# Designing a minibinder for Giardia NIP7

The target is the 60S ribosome subunit biogenesis protein NIP7 homolog from Giardia intestinalis, and the binder is a 75-residue miniprotein.

Target sequence: MRELKPEEVETVFGKLAKYIGKNVEKLIDRNDGKYVFRVLKDRVYYMSQQLEKMASNIPRKQLIGSGLLIGKFTHHKKFHIKITALPLLAVFAPYRIRITPASELSFLYKNDVMKSHITHMSEGIPDNAGVVIVSADDQPVGFGVTTKSGNEALNSDPASKIVIHQADVGEFLRDQDTMF

Starting binder: RRRRRRLSRRDRRRRRRRLRELRDVIARWFSLFERNGGVQVITVRDGDRRYYFNPDGEDIQAFYDSIREALKELQ

Computed backbone of the complex, before any changes:
Amino acid sequence: MRELKPEEVETVFGKLAKYIGKNVEKLIDRNDGKYVFRVLKDRVYYMSQQLEKMASNIPRKQLIGSGLLIGKFTHHKKFHIKITALPLLAVFAPYRIRITPASELSFLYKNDVMKSHITHMSEGIPDNAGVVIVSADDQPVGFGVTTKSGNEALNSDPASKIVIHQADVGEFLRDQDTMF
Amino acid sequence: RRRRRRLSRRDRRRRRRRLRELRDVIARWFSLFERNGGVQVITVRDGDRRYYFNPDGEDIQAFYDSIREALKELQ
């Protein structure tokens, strides 16, 4: 595994900041120790410094991953956050949108979230902000990006698109290698 | 033009049950991350088999294997 290049740091942290805001820098110095971001091929992983040291002893041909897969670079040098990052986003992201039980299935089929799907929103959600989508039982099921502020969304038509789908846990069924 | 099909009561029950099962699997996976400092698993491939290790020395192999099997059965 290698370190992120300076331009890669900007790209990855810029994407994460869409969901986490200023707190993205706090991912490095946590109460339980130091954490690092590392690259394996086109994939970015997040792990404790202790875990990184253990992973360095694994032959490269055998190492699939270490820690949490955050996302992947494209061949155009863009970065896409993968559904495997959901546990991290669920802890650190300030903005959540709860949806109805009936609309949860629609979201797991990669559909956007409409106004009529929403039962609750965090206060103060900006437009173009990363949000975690939660079930009626407050279980994280994915994430997406808002098209409007929370206040604008409250006044929108029932069929208005409020969140553009980015990732959902249904991916674990569609691609069995996603979790591992 | 294309007609919208209504789901039968039986089909809606099956979808809801599969959704609950998926959420249970994902919740167990999230619980593992919370217990292990969020991200403390190394995944290694040897041939066609995967091995899972954590720095605390817990044997998480059976847990990860059970999650993989559960996801497989939901398809």
């Amino acid at each position: 595994m290698r370190e992120l290049k300076p331009e890669e740091v900007e790209t990855v942290f810029g994407k994460l900041a869409k969901y986490i805001g200023k707190n993205v820098e706090k991912l490095i110095d946590r109460n339980d120790g130091k954490y690092v971001f590392r690259v394996l091929k086109d994939r970015v992983y997040y792990m404790s410094q202790q875990l990184e040291k253990m992973a360095s002893n694994i032959p490269r041909k055998q190492l699939i991953g270490s820690g949490l897969l955050i996302g992947k670079f494209t061949h155009h040098k863009k970065f896409h956050i993968k559904i495997t990052a959901l546990p991290l986003l669920a802890v650190f992201a300030p903005y959540r949108i709860r949806i109805t039980p009936a609309s949860e299935l629609s979201f797991l089929y990669k559909n956007d979230v409409m106004k009529s799907h929403i039962t609750h929103m965090s206060e103060g959600i900006p437009d173009n902000a990363g949000v975690v989508i939660v079930s009626a039982d407050d279980q994280p099921v994915g994430f997406g990006v808002t098209t409007k502020s929370g206040n604008e969304a409250l006044n929108s038509d029932p069929a208005s698109k409020i969140v553009i789908h980015q990732a959902d846990v249904g991916e674990f069924l569609r691609d069995q290698d996603t979790m591992f | 033009r294309r007609r919208r099909r209504r789901l039968s009561r039986r089909d809606r029950r099956r979808r809801r049950r599969r959704l609950r099962e998926l959420r249970d699997v994902i919740a167990r996976w999230f619980s593992l991350f919370e217990r292990n400092g969020g991200v403390q698993v190394i995944t290694v491939r040897d041939g066609d088999r995967r091995y899972y290790f954590n720095p605390d020395g817990e044997d998480i192999q059976a847990f990860y294997d059970s999650i993989r099997e559960a996801l497989k059965e939901l398809q």

The site combines an exposed strand edge, target residues Q62 to G67, with hydrophobic patches around L51, P87 and F172. The binder pairs its first strand with that edge and lays two helices against the neighbouring surface.

All structures and outcomes here are computed, not measured. Each round mutates the best binder so far, called the reference, and is compared with it.

## Round 1: V39L+R45Y+L71R

Q: Does V39L+R45Y+L71R compromise binding relative to the reference?

A: Yes, it is predicted to. Binder V39 sits in a loop against target Y35, Y46, M47, G67 and L68, whereas leucine trades these for F180. On the second helix, R71 gains backbone hydrogen bonds to the target but loses leucine's contact with M179. Y45 keeps the strand pairing. The lost packing may outweigh the new bonds.

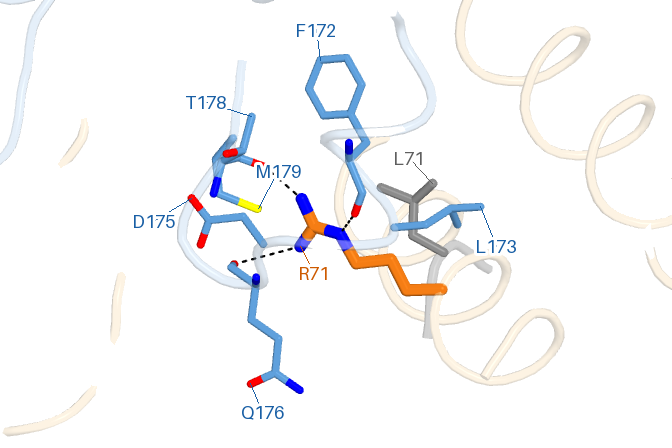
L71R near target F172, Q176 and M179, with the old side chain gray, the new one orange and target residues blue. Here and below, any dashes link polar atoms that lie close in one sampled model; the text counts only contacts that most of the models share.

## Round 2: W29V+Y52V+L71F

Q: Does W29V+Y52V+L71F favour or disfavour binding?

A: It strongly disfavours predicted binding. No reliable pose emerges, so new contacts are unknown. In the reference, binder W29 on the first helix spans target T84, P87, F172 and M179, Y52 on the second strand meets F180, and L71 touches F172 and M179. Shrinking two aromatics plausibly leaves gaps, though no mutation is isolated.

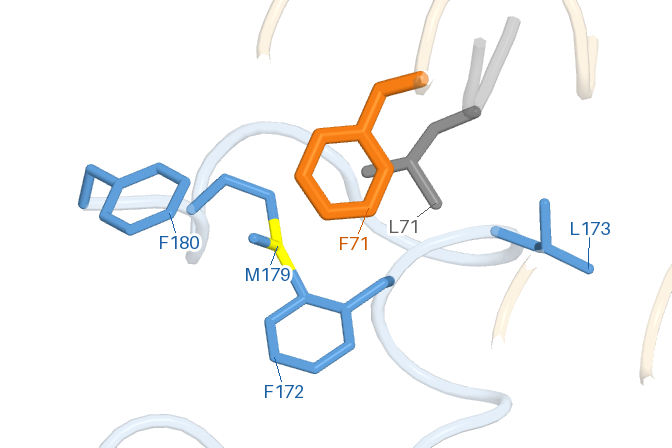
L71F beside target F172, L173, M179 and F180.

## Round 3: I26N+F30E+L71V

Q: What is the expected binding outcome of I26N+F30E+L71V?

A: Probably greatly diminished binding, again without a trustworthy pose. On the binder's first helix, I26 normally rests on target V169 and F172, and F30 on L86, P87 and P140. Polar replacements would be costly to bury there, and valine shortens position 71's reach.

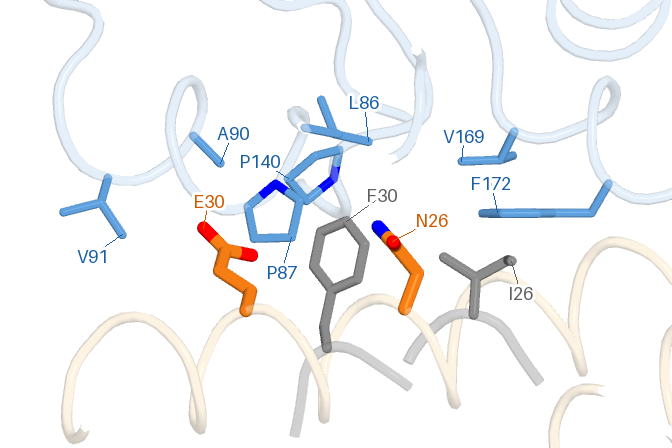
F30E and I26N near target L86, P87, P140, V169 and F172.

## Round 4: R50V+Y64H+Q75F

Q: What does R50V+Y64H+Q75F do to binding?

A: It leaves predicted binding about unchanged, so the reference stays. On the binder's second strand, V50 keeps target I64 but gives up arginine's salt bridge to D177 and its contacts with F180. H64, on the second helix, touches M179 as well as F180, and the terminal F75 finds L108, Y109 and L173. Gains and losses may cancel.

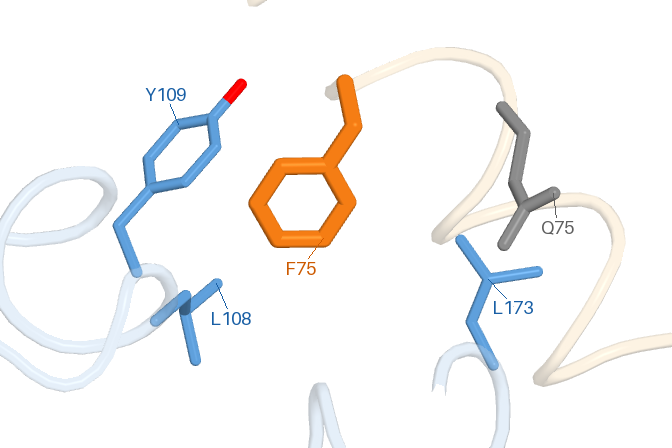
Q75F near target L108, Y109 and L173, with the old binder overlaid on the new pose.

## Round 5: L19F+T43V+V44Y

Q: Is binding preserved in the L19F+T43V+V44Y variant?

A: Preserved and improved, the prediction says, making this the new reference. On the binder's first helix, L19 touches target E104 and L108, while the larger F19 reaches L105, L108, Y109 and L173. V43 keeps its backbone bonds to target I64 and G65 and adds packing on F180. Y44 holds target I58 but lets go of Q62. Better hydrophobic coverage is the likely reason, with credit shared among the three.

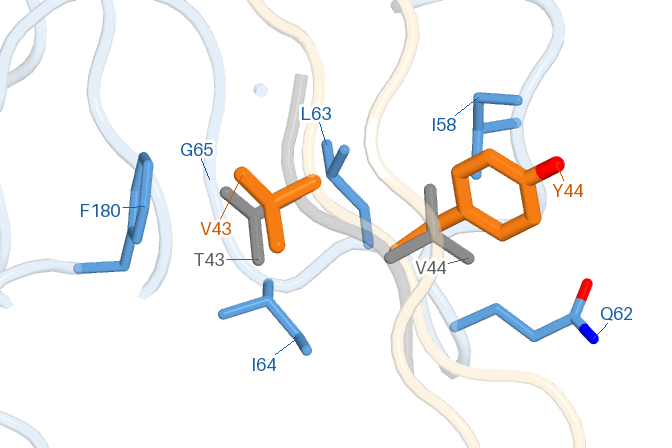
T43V and V44Y beside target I58, Q62, I64, G65 and F180.

## Round 6: R23Y+W29M+V41M

Q: Does binding rise after R23Y+W29M+V41M?

A: No, it is predicted to fall. Binder R23, on the first helix, forms salt bridges with target E104 and D137. Tyrosine adds packing and hydrogen-bonds to E104, but cannot pair charges. M29 abandons tryptophan's broad patch for target F180, while M41 keeps its strand pairing and loses F180. Any of these losses could matter.

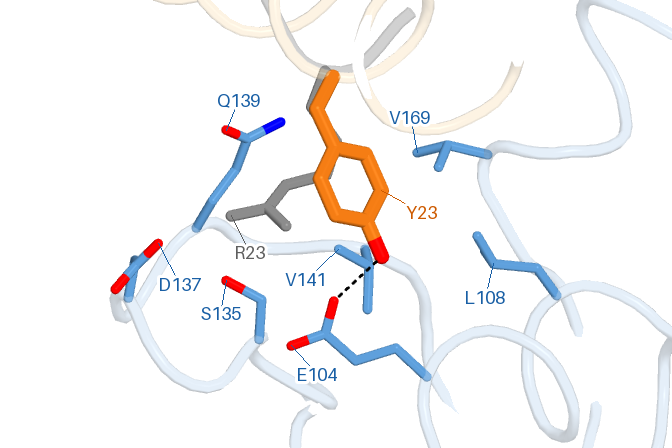
R23Y among target E104, L108, D137, Q139 and V169.

## Round 7: R1M

Q: Does R1M compromise binding relative to the reference?

A: No, it roughly matches it in the model and is not kept. Neither side chain at the binder's N-terminus makes lasting contact with the target.

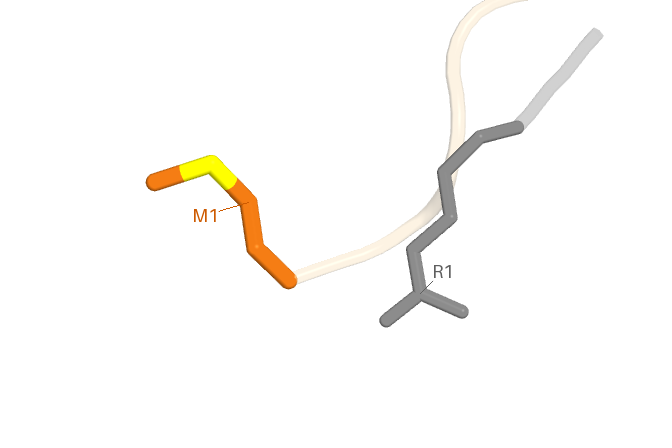
R1M, with the old binder overlaid on the new pose and no target residue close enough to draw.

## Round 8: L22E+I42F+R45M

Q: Does L22E+I42F+R45M favour or disfavour binding?

A: It disfavours predicted binding. Binder L22, on the first helix, covers target V169 and L173, but glutamate retains only L173. On the first strand, F42 extends beyond isoleucine's partners, target L51, M54 and A55, to I58, L63 and S66, while M45 keeps arginine's contacts. A charge on a hydrophobic patch is one plausible cost.

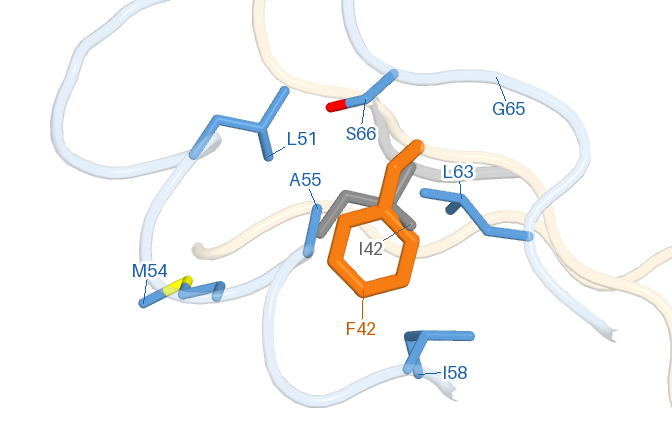
I42F near target L51, M54, A55, I58, L63 and S66.

## Round 9: L71Q

Q: What is the expected binding outcome of L71Q?

A: Probably diminished binding. Like leucine, the binder's glutamine touches target F172, and it adds contact with Q176 and hydrogen bonds to the backbone of F172 and D175. Those bonds may merely replace bonds to water, making leucine the better partner for the aromatic ring.

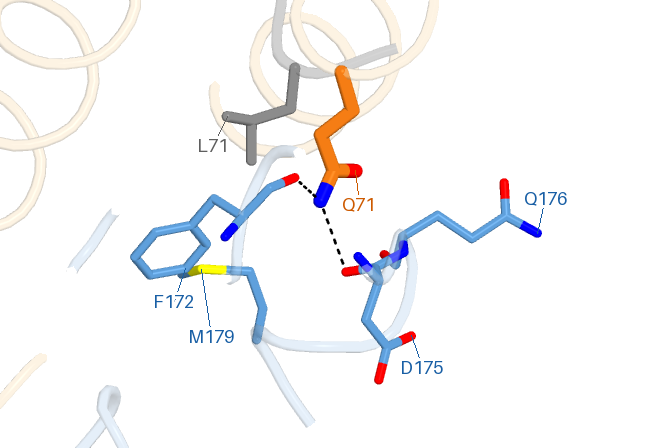
L71Q beside target F172, D175, Q176 and M179.

## Round 10: G37S+V39P+Y64Q

Q: What does G37S+V39P+Y64Q do to binding?

A: It sharply impairs predicted binding. In the binder's loop, S37 loses glycine's backbone hydrogen bond to target Y35. P39 keeps target L68 and adds G67, but may constrain the loop. Q64 only grazes target F180, where tyrosine covers both M179 and F180. The causes cannot be separated.

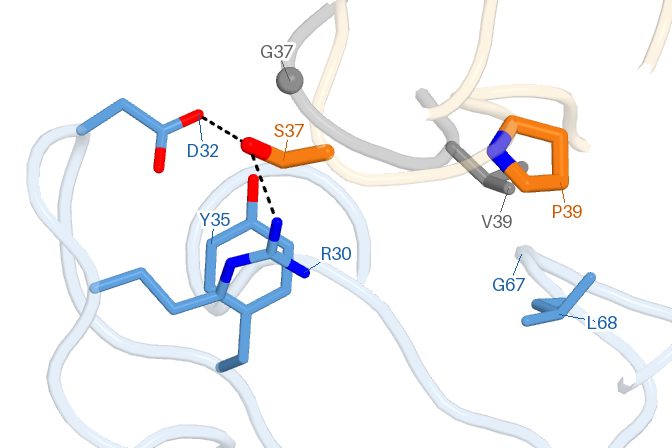
V39P and G37S near target R30, D32, Y35, G67 and L68.

## Round 11: L22K

Q: Is binding preserved in the L22K variant?

A: No, it is predicted to be much reduced. Like glutamate earlier, the binder's lysine keeps target L173 and loses V169. Elsewhere, binder R23, W29 and V41 each shed a contact. This single mutation suggests that position 22 needs a hydrophobic side chain.

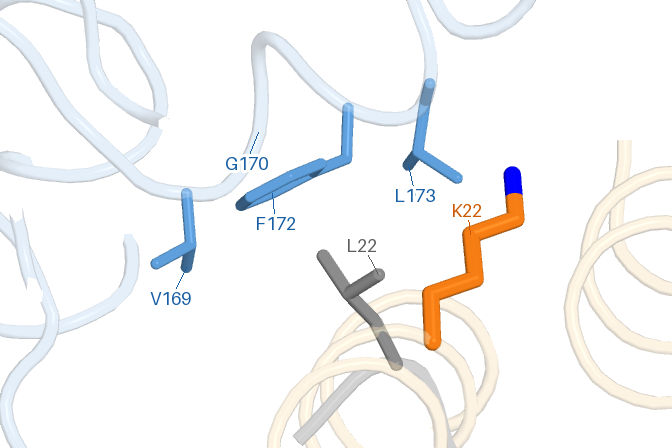
L22K beside target V169, G170, F172 and L173.

## Round 12: F19L+F33L+R50A

Q: Does binding rise after F19L+F33L+R50A?

A: No, the prediction falls steeply. Binder L19 loses target L105, Y109 and L173. Farther along that helix, L33 keeps target P87 but loses L68. A50 drops the salt bridge to target D177 and hardly reaches I64. Three smaller side chains probably leave the interface underfilled.

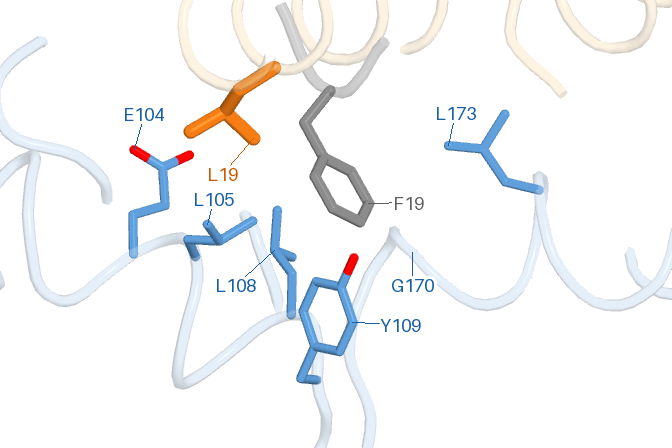
F19L near target E104, L105, L108, Y109 and L173.

## Round 13: W29L+Q40W+I42F

Q: Does W29L+Q40W+I42F compromise binding relative to the reference?

A: Yes, severely, according to the model. Binder L29 holds target F172 and M179 but loses T84 and P87. On the first strand, W40 forfeits glutamine's hydrogen bond to target S48 and just brushes L51. F42 again broadens its contacts, apparently without making up for the losses.

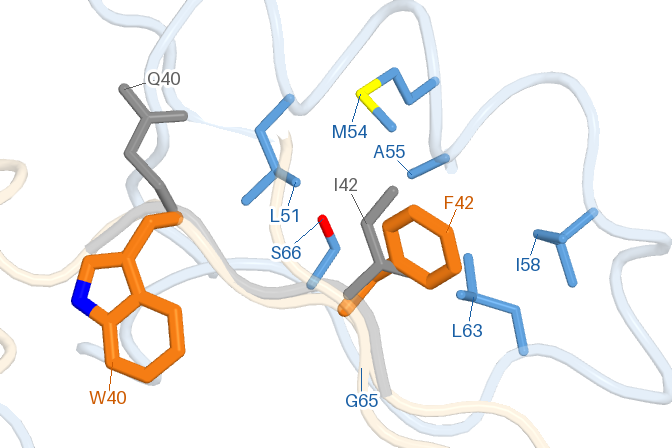
I42F and Q40W near target L51, M54, A55, I58 and S66.

## Round 14: F19L+Y44W+N54T

Q: Does F19L+Y44W+N54T favour or disfavour binding?

A: It is predicted to disfavour it. Binder L19 only skims target E104 and L108, giving up phenylalanine's wider packing. W44 keeps target I58 and adds Q62, while loop position 54 has no stable target contact either way. Losing F19 is the likeliest cost, though it is not tested alone.

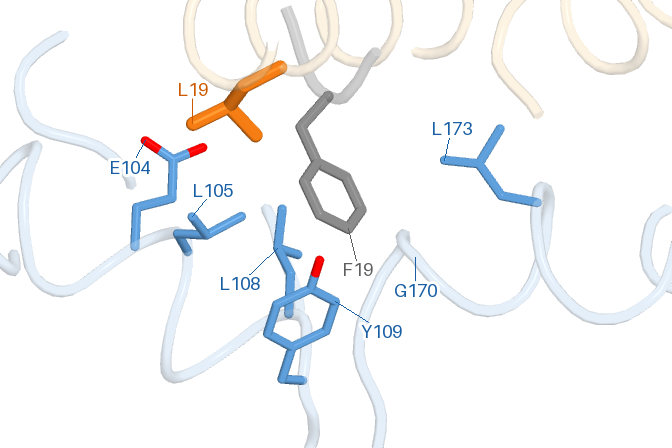
F19L beside target E104, L105, L108, Y109 and L173.

## Round 15: G37A

Q: What is the expected binding outcome of G37A?

A: Probably improved binding, and it becomes the reference. Alanine loses glycine's backbone bond to target Y35 and makes no persistent contact itself. However, binder N36 gains hydrogen bonds to target D32 and Y35, and V39 packs against Y35. Alanine may settle the loop into a shape that suits its neighbours.

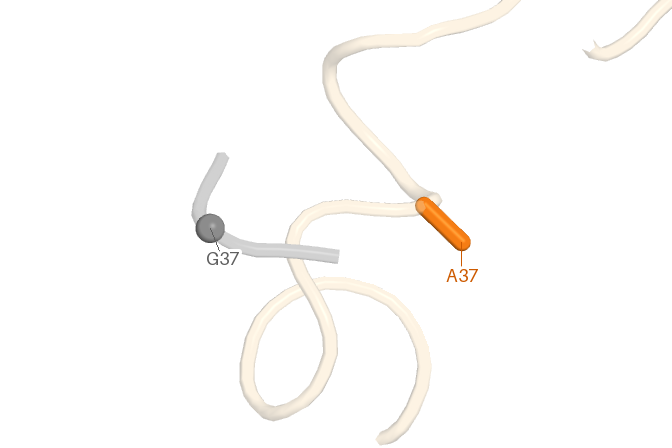
G37A, with the old binder overlaid on the new pose and no target residue close enough to draw.

## What this target wants

The best design carries L19F+G37A+T43V+V44Y. It is predicted to bind far better than the start, with a confidently modelled interface.

Final binder: RRRRRRLSRRDRRRRRRRFRELRDVIARWFSLFERNAGVQVIVYRDGDRRYYFNPDGEDIQAFYDSIREALKELQ

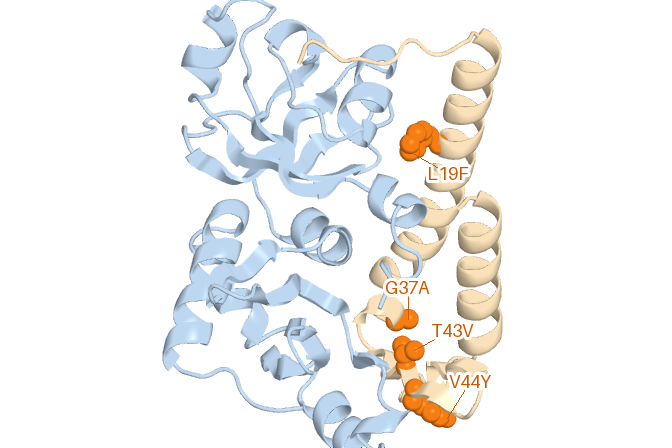
The final complex, with the target pale blue, the binder pale orange and side chains that differ from the start as orange spheres.

The predictions favour a hydrophobic face on the binder's first helix: aromatics at 19, 29, 30 and 33, and aliphatic side chains at 22 and 26, with R23 pairing with target E104 and D137. On the second helix, L71 covers target F172 and Y64 covers M179 and F180.

They also favour keeping binder V41, V43 and R45 paired with the target's strand edge, I42 and Y44 on the adjoining hydrophobic surface, and Q40 bonded to target S48. Alanine suits the loop at 37.

The clearest things to avoid, each tested alone, are lysine at binder position 22 and glutamine at 71. Evidence from combined mutations also argues against shrinking the aromatics or putting polar groups at 26 and 30. In these models, extra hydrogen bonds are no dependable substitute for well-fitted hydrophobic packing.